# Editing a minibinder against tRNA-specific adenosine deaminase

The target was a bacterial tRNA-specific adenosine deaminase.

Target sequence: MNHEYFMNEALIEAKKALAKNEVPIGAVIVREGEIIGRGHNLCETNNDATAHAEIMALRNAGQGLGTWRLNGALIYVTIEPCPMCAGALINSRIETVVYGADEPKFGSAGSQINLLQFPGFNHQVRIIAGIQKEECENLIKGFFKTLRERKKK

Starting binder: GLRMTASDRAQYERIYDSQYERYVRKGGNPDKFAAIFEYFVSIYFDEGEEVDEEDLDIFEEDFRAYLDR

This is the structural model for those sequences.
């Protein structure tokens, strides 16, 4: 599986969020080498605390396939999932999460807590970290640089 | 990793201490705060970027918003 290729597709989704003045987080869902779902952060745009890139991608994939169980699928996301999204990945039966940048404040694939591999749950998600990490971090850095420049006269 | 000069470090120390106290008061895990702060500095400023007092004021506001988000 070419993880860098699909993370680049997640970065394309993240740039769509950036263009909407959202925190630039993007995700794609892949099964059998094909992208079956895409999403990016829309929390501010939709006034919806649940509109994270992962949730939008999961909804997109489910609607396209006519099913909510995504067994065998990988999700590529530009930043480590939060607790809400970790639960959604487990519930949707995602096989593997591939993420770029760590998120120390809220990250639930290891930074704060590892929800994805808790042995008491009915499904565990394989974790691949650090794919295109620098590129993912640079996009977030660019967002904050733009925000700072707008606040400085 | 990000290196801070002694001057930059002193300015960050004020923000660090005030935000640490706030973070813990709101129930944050004190063992995680240093990593959170260092991460945010690393994504907020370029390595070697000149940082003036206005930059630090805006940084403090944005860091607080990040913690609260």
């Amino acid at each position: 599986m070419n993880h860098e290729y699909f993370m680049n597709e997640a970065l394309i989704e993240a740039k769509k969020a950036l263009a909407k003045n959202e925190v630039p987080i993007g995700a794609v869902i892949v099964r059998e080498g094909e992208i079956i779902g895409r999403g990016h952060n829309l929390c501010e745009t939709n006034n919806d605390a649940t509109a994270h890139a992962e949730i939008m991608a999961l909804r997109n994939a489910g609607q396209g396939l006519g099913t909510w169980r995504l067994n065998g699928a990988l999700i590529y996301v530009t930043i480590e999932p939060c607790p809400m999204c970790a639960g959604a990945l487990i519930n949707s039966r995602i096989e593997t999460v591939v993420y770029g940048a760590d998120e120390p404040k809220f990250g639930s694939a290891g930074s704060q807590i590892n929800l994805l591999q808790f042995p008491g749950f009915n499904h565990q998600v394989r974790i691949i970290a650090g794919i295109q990490k620098e590129e993912c971090e640079n996009l977030i850095k660019g967002f904050f640089k733009t925000l700072r420049e707008r606040k400085k006269k | 990793g990000l290196r801070m000069t002694a001057s930059d470090r002193a300015q960050y120390e004020r923000i660090y201490d005030s935000q640490y106290e706030r973070y813990v008061r709101k129930g944050g895990n004190p063992d995680k705060f240093a990593a959170i702060f260092e991460y945010f500095v690393s994504i907020y400023f370029d390595e070697g970027e000149e940082v003036d007092e206005e930059d630090l004021d805006i940084f403090e506001e944005d860091f607080r918003a990040y913690l609260d988000r």

Every structure here, and every gain, loss or tie in binding, was computed rather than measured.

1. The first variant made the edits I43L, D55L and D62I to the starting binder, the initial reference. Ile43, in the binder's second helix, lay against target Ile140 and Phe144, while Asp55 and Asp62, in its third, formed salt bridges with target Lys152 and Lys151. The edits left predicted binding about equally good, and the reference stood. Leu43 added target Lys141, Leu55 met target Arg148 and Lys152, and Ile62 reached target Phe144, Leu147, Arg148 and Lys151. Contacts lost at binder positions 42, 44 and 45 may have offset this packing.

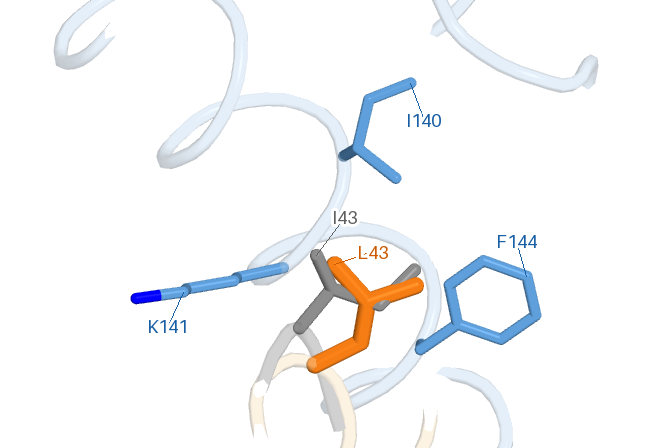
I43L beside target Ile140, Lys141 and Phe144, with the old side chain gray, the new one orange and target residues blue. Dashes in these pictures mark polar contacts in a single prediction; the text counts only contacts that most of the models share.

2. Y44Q replaced a second-helix tyrosine that touched target Phe144 and Arg148. With this edit, the binder was expected to bind less tightly. Gln44 kept the backbone hydrogen bond to Arg148 but none of the packing, and binder Phe40 and Ile58 each lost a contact too. A polar amide probably made a poor cover for this partly nonpolar surface.

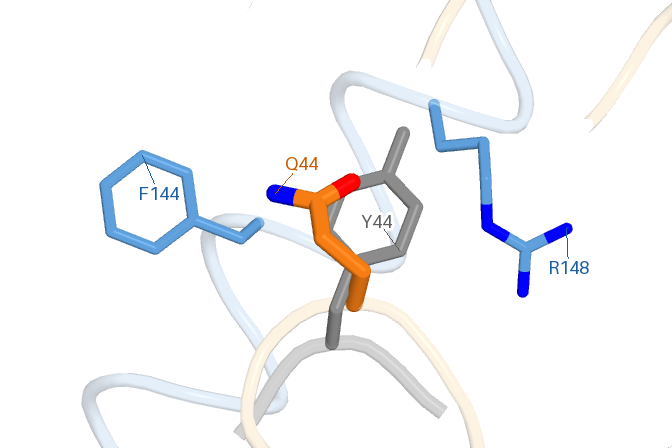
Y44Q beside target Phe144 and Arg148.

3. A35G, Y44K and F45L came together. In the binder's second helix, Ala35 grazed target Pro104 and Tyr44 met target Phe144 and Arg148; Phe45, in the following loop, also leaned on Arg148. Against the reference, the variant was predicted to bind far more weakly. It had no reliable placement on the target. Glycine may have loosened the helix, or lysine repelled Arg148, but no single edit could be blamed.

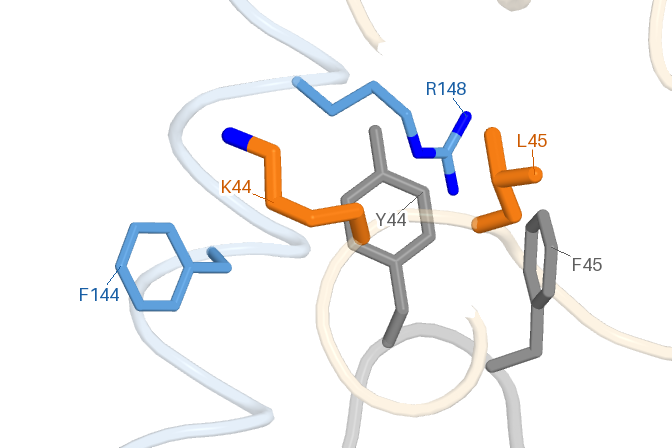
Y44K and F45L with target Phe144 and Arg148.

4. This variant combined Y44F, E49H and Y66F. Binder Tyr44 and the loop residue Glu49 both engaged target Arg148, the latter through a salt bridge, while third-helix Tyr66 hydrogen-bonded to target Glu103. The computed verdict was strongly unfavorable. No dependable complex emerged, so the loss of two hydroxyls and a negative charge was only a possible explanation.

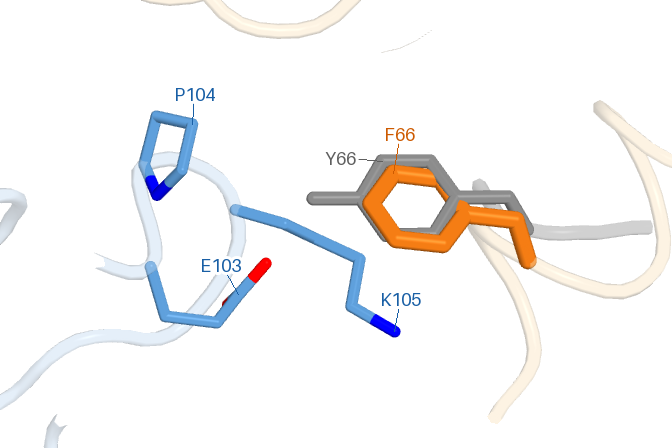
Y66F near target Glu103, Pro104 and Lys105.

5. D62G removed the third-helix side chain that paired with target Lys151. The prediction judged it severely detrimental, and gave no trustworthy bound structure. The first variant had tolerated losing the same salt bridge, so the likelier trouble was glycine itself, which destabilizes helices and offers no packing in exchange.

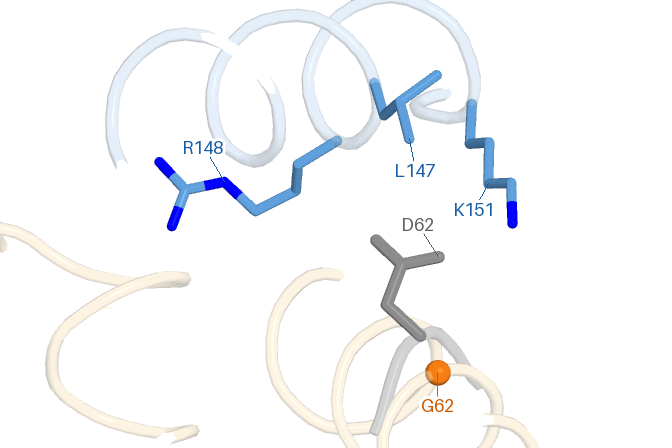
D62G near target Leu147, Arg148 and Lys151.

6. Y66R changed the binder tyrosine that rested against target Glu103 and Lys105 and hydrogen-bonded to both, using its backbone for Lys105. The edit left a far weaker predicted binder, whose position on the target was uncertain. Arginine could in principle have paired with Glu103, but it lacked the aromatic ring and may have brought positive charge too near Lys105.

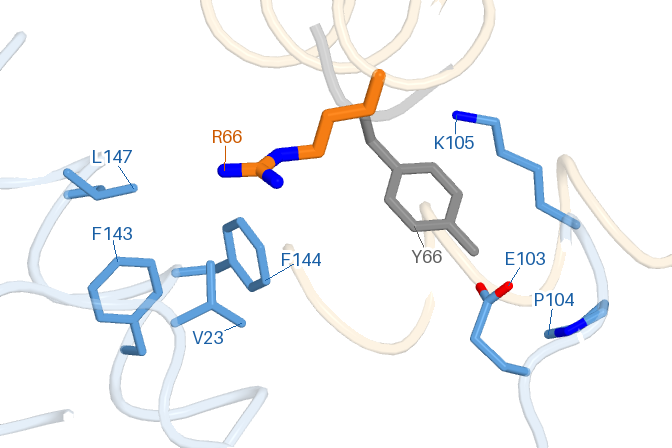
Y66R among target residues including Glu103, Pro104, Lys105 and Phe144.

7. Y44A, D62S and Y66F trimmed three binder side chains: the ring against target Phe144 and Arg148, the carboxylate paired with target Lys151, and the hydroxyl by target Glu103. With these edits, the binder was expected to bind much less tightly. No new contacts could be read with confidence. Both variants containing Y66F fared badly, but neither isolated it.

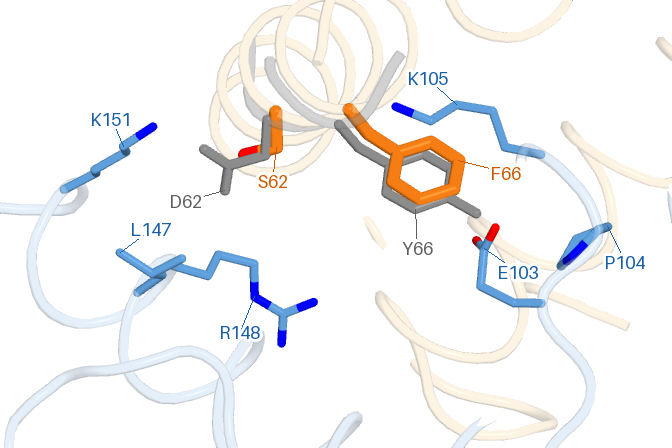
Y66F and D62S with target Glu103, Lys105, Leu147, Arg148 and Lys151.

8. Next came S42E and I43Q in the second helix, with E61N in the third. Binder Ser42 made a backbone hydrogen bond to target Lys141, Ile43 covered target Ile140 and Phe144, and Glu61 paired with target Lys151. Compared with the reference, modelled binding was weaker. Glu42 only brushed Lys141, Gln43 kept Phe144 but lost Ile140, and Asn61 found no lasting partner. Lost nonpolar packing and lost charge pairing may both have contributed.

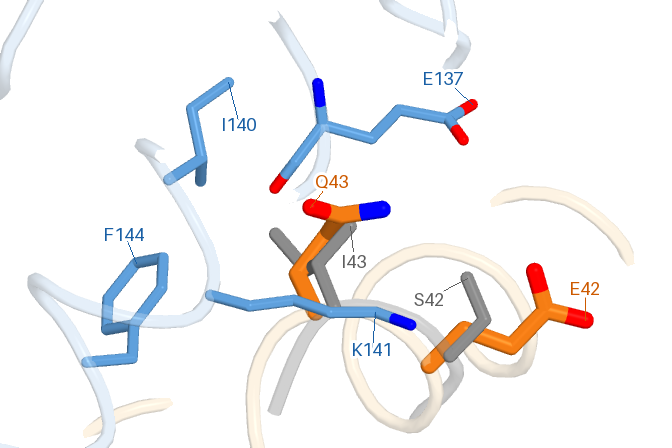
I43Q and S42E near target Glu137, Ile140, Lys141 and Phe144.

9. I36R replaced a second-helix isoleucine nestled against target Pro104 and Lys105. For this edit, the predicted verdict was sharply unfavorable. The binder could not be placed convincingly. A long, positive side chain probably fitted poorly where a compact hydrocarbon had met a proline ring and a lysine.

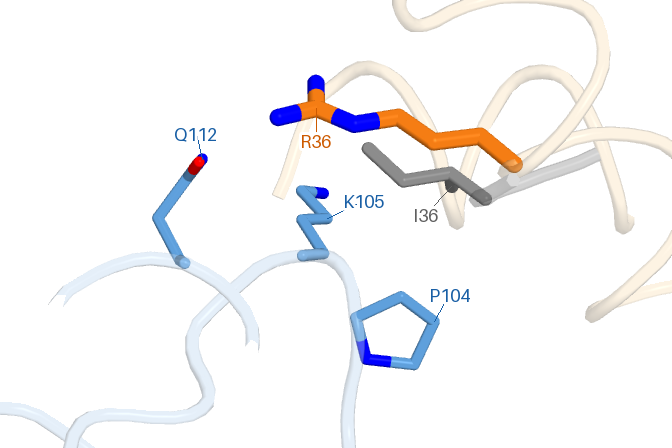
I36R beside target Pro104, Lys105 and Gln112.

10. F45N swapped the binder's loop phenylalanine, which lay against target Arg148, for a small amide. The variant was computed to be highly detrimental to binding, with no well-defined bound arrangement. The ring may have supported both the arginine and the binder's own loop in a way asparagine could not.

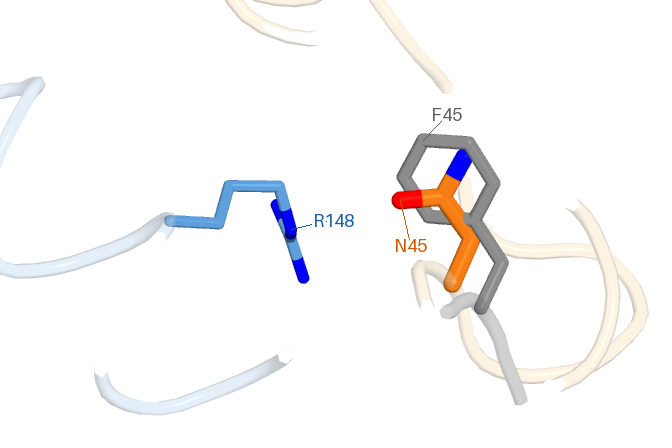
F45N beside target Arg148.

11. I58K altered a third-helix residue that sat among target Arg148, Lys151 and Lys152. It left the binder weaker in the prediction. Lys58 merely skimmed Arg148, and binder Asp52 and Glu54 lost hold of Lys152, although Asp55 gained a salt bridge to Arg148. Isoleucine could pack along the carbon stems of these basic side chains, whereas lysine was probably repelled by their tips.

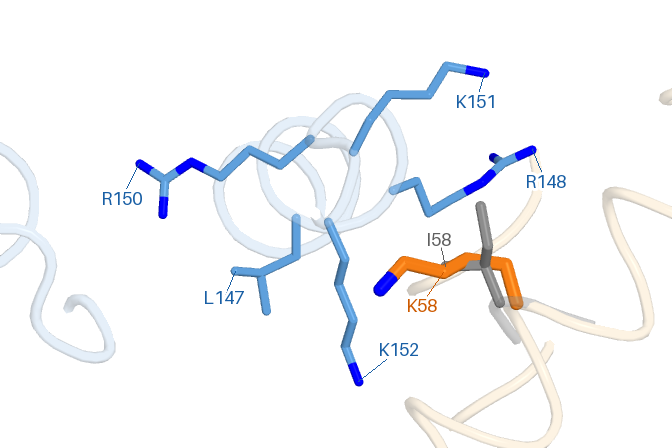
I58K among target Leu147, Arg148, Arg150, Lys151 and Lys152.

12. A35E was combined with I43L and D62I. Binder Ala35 had hardly reached target Pro104, Ile43 had touched target Ile140 and Phe144, and Asp62 had paired with target Lys151. With these edits, the binder was expected to bind more tightly, and the variant became the reference. Glu35 settled against Pro104, Leu43 added target Lys141, and Ile62 spanned target Phe144, Leu147, Arg148 and Lys151. Binder Tyr39 also gained a hydrogen bond to the backbone of target Asp102, and binder Arg69 a salt bridge to target Glu44, while a few contacts lapsed, including binder Tyr44 with Phe144. Broader packing plausibly helped, but the credit belonged to the set.

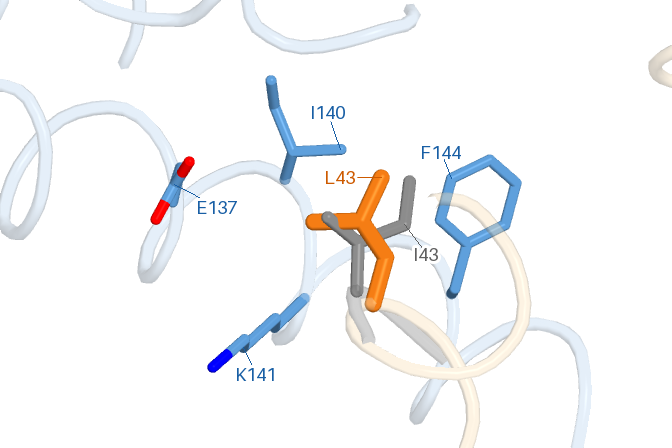
I43L near target Glu137, Ile140, Lys141 and Phe144.

13. Y44V shrank the binder tyrosine, which now touched only target Arg148, through packing and a backbone hydrogen bond. Against the new reference, the variant was predicted to bind tighter, and the edit was carried forward. Val44 still lay against Arg148, but that hydrogen bond was not seen, nor were the contacts of binder Tyr39 with target Asp102 and binder Ile62 with target Phe144. The contacts did not explain the gain. Perhaps a compact nonpolar group fitted better than bulky tyrosine or polar glutamine.

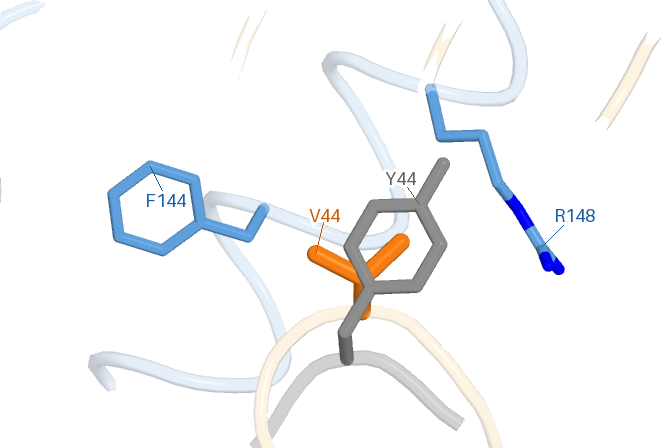
Y44V beside target Phe144 and Arg148.

14. E50N changed a binder loop residue with no consistent hold on the target. The computed verdict was neutral, and the edit was not kept. Asn50 was just as uninvolved, which likely explained the tie. A new salt bridge between binder Asp55 and target Arg148 brought no evident benefit.

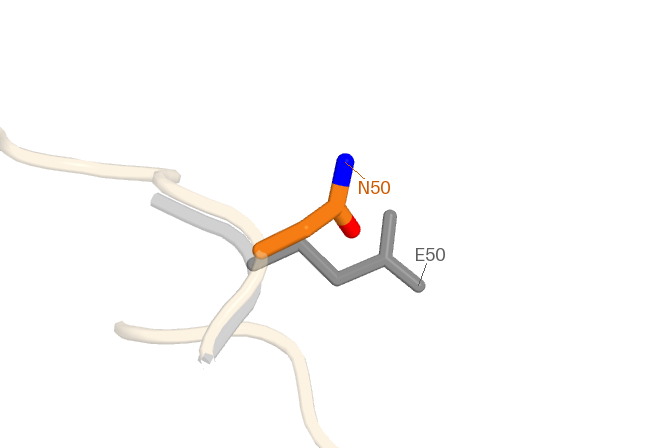
E50N, with no target residue near enough to draw.

15. D55L, this time alone, replaced the third-helix aspartate paired with target Lys152. The prediction judged it beneficial, and the variant became the reference. Leu55 rested along target Arg148 and Lys152, while binder Glu54 lost touch with Lys152. Covering their carbon stems may have been worth more than an exposed salt bridge. The same edit had been part of the tie in the first variant, so its value may have depended on its neighbors.

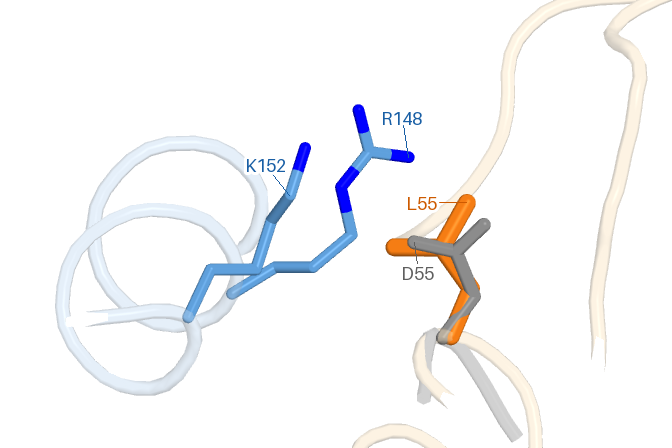
D55L beside target Arg148 and Lys152.

16. E49V put valine in place of the binder's loop glutamate, which formed a salt bridge with target Arg148. It left a much weaker predicted binder with no credible docking position. Unlike at position 55, exchanging an acid for a hydrocarbon was costly, probably because this acid balanced the charge of an arginine surrounded by nonpolar binder residues.

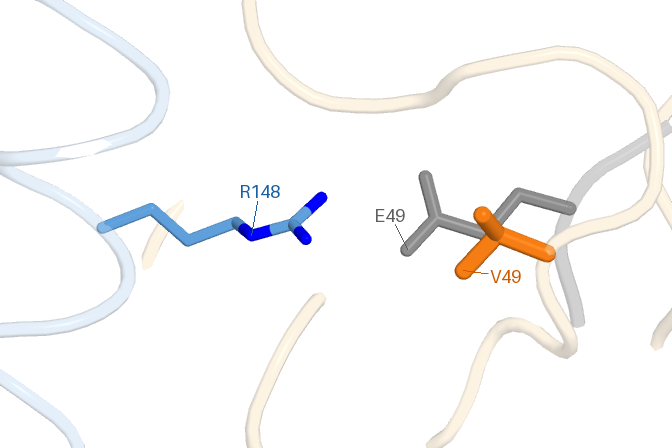
E49V near target Arg148, with the variant laid onto the reference's pose.

17. E49W exchanged the same glutamate, the partner of target Arg148, for a large aromatic ring. With this edit, the binder was expected to bind far less tightly, and its bound position was again unresolved. Tryptophan can stack on arginine, but the failure of both a small and a large uncharged replacement suggested that the negative charge mattered.

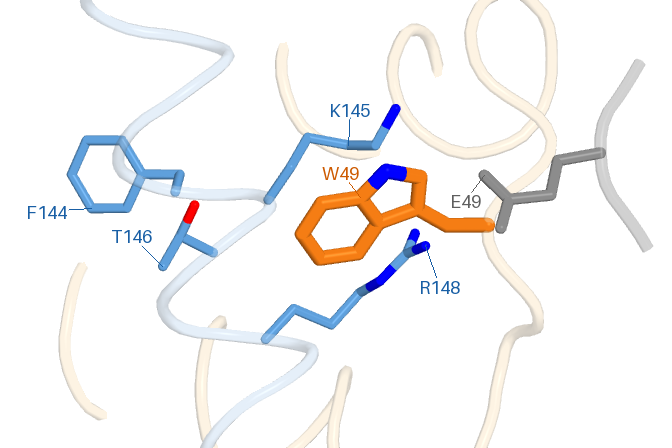
E49W near target Phe144, Lys145, Thr146 and Arg148, with the variant laid onto the reference's pose.

18. F40Q, F45M and L55M were tried together. Second-helix Phe40 had touched target Phe144, loop Phe45 target Arg148, and third-helix Leu55 target Arg148 and Lys152. Set against the reference, modelled binding was far weaker. Met55 kept both partners, but Gln40 only grazed target Lys105 and Met45 scarcely met Arg148. Binder Leu43 lost target Ile140 and Lys141, while binder Tyr66 picked up target Val23, Phe143 and Phe144. The interface seemed to shift, possibly because two rings were gone, though the edits could not be separated.

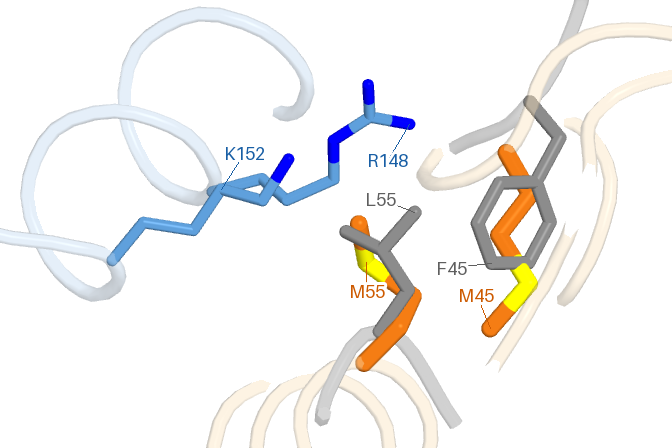
L55M and F45M with target Arg148 and Lys152.

The best design was variant 15, carrying A35E, I43L, Y44V, D55L and D62I. It was predicted to bind far better than the starting binder, with a confidently modelled interface.

Final binder: GLRMTASDRAQYERIYDSQYERYVRKGGNPDKFAEIFEYFVSLVFDEGEEVDEELLDIFEEIFRAYLDR

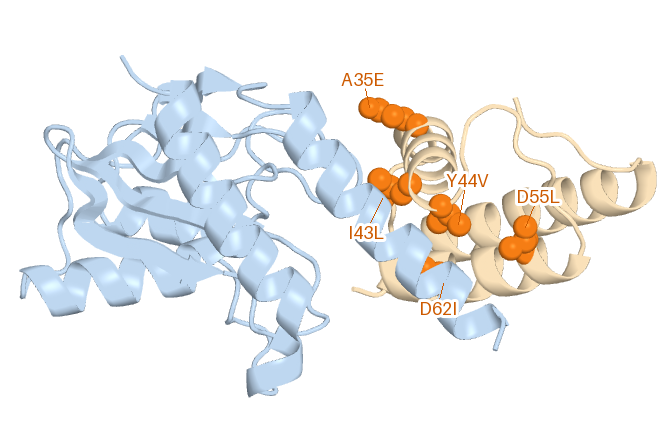
The whole final complex, with the target pale blue, the binder pale orange and the side chains that differ from the start as orange spheres.

The predictions favored nonpolar packing along the target helix from Ile140 to Lys152, even where that helix was positively charged. Binder Phe40 and Leu43 covered the area around target Phe144, while Val44, Phe45, Leu55 and Ile58 gathered around target Arg148, and Ile62 met target Leu147 and Lys151. Single edits supported a compact valine at 44, a leucine at 55, and keeping the ring at 45 and the hydrocarbon at 58. Glu35, Leu43 and Ile62 were supported only as a group.

They also favored keeping selected acids, above all binder Glu49 opposite target Arg148. Binder Asp46 and Glu61 paired with target Lys145 and Lys151, though neither was tested alone. On the target loop from Glu103 to Lys105, the preferred binder kept a nonpolar Ile36 and an aromatic, hydrogen-bonding Tyr66, with Glu35 and Tyr39 against target Pro104.

The changes to avoid, by these predictions, were positive charges at binder positions 36, 58 and 66, polar amides at 44 and 45, glycine at 62, and loss of the acid at 49.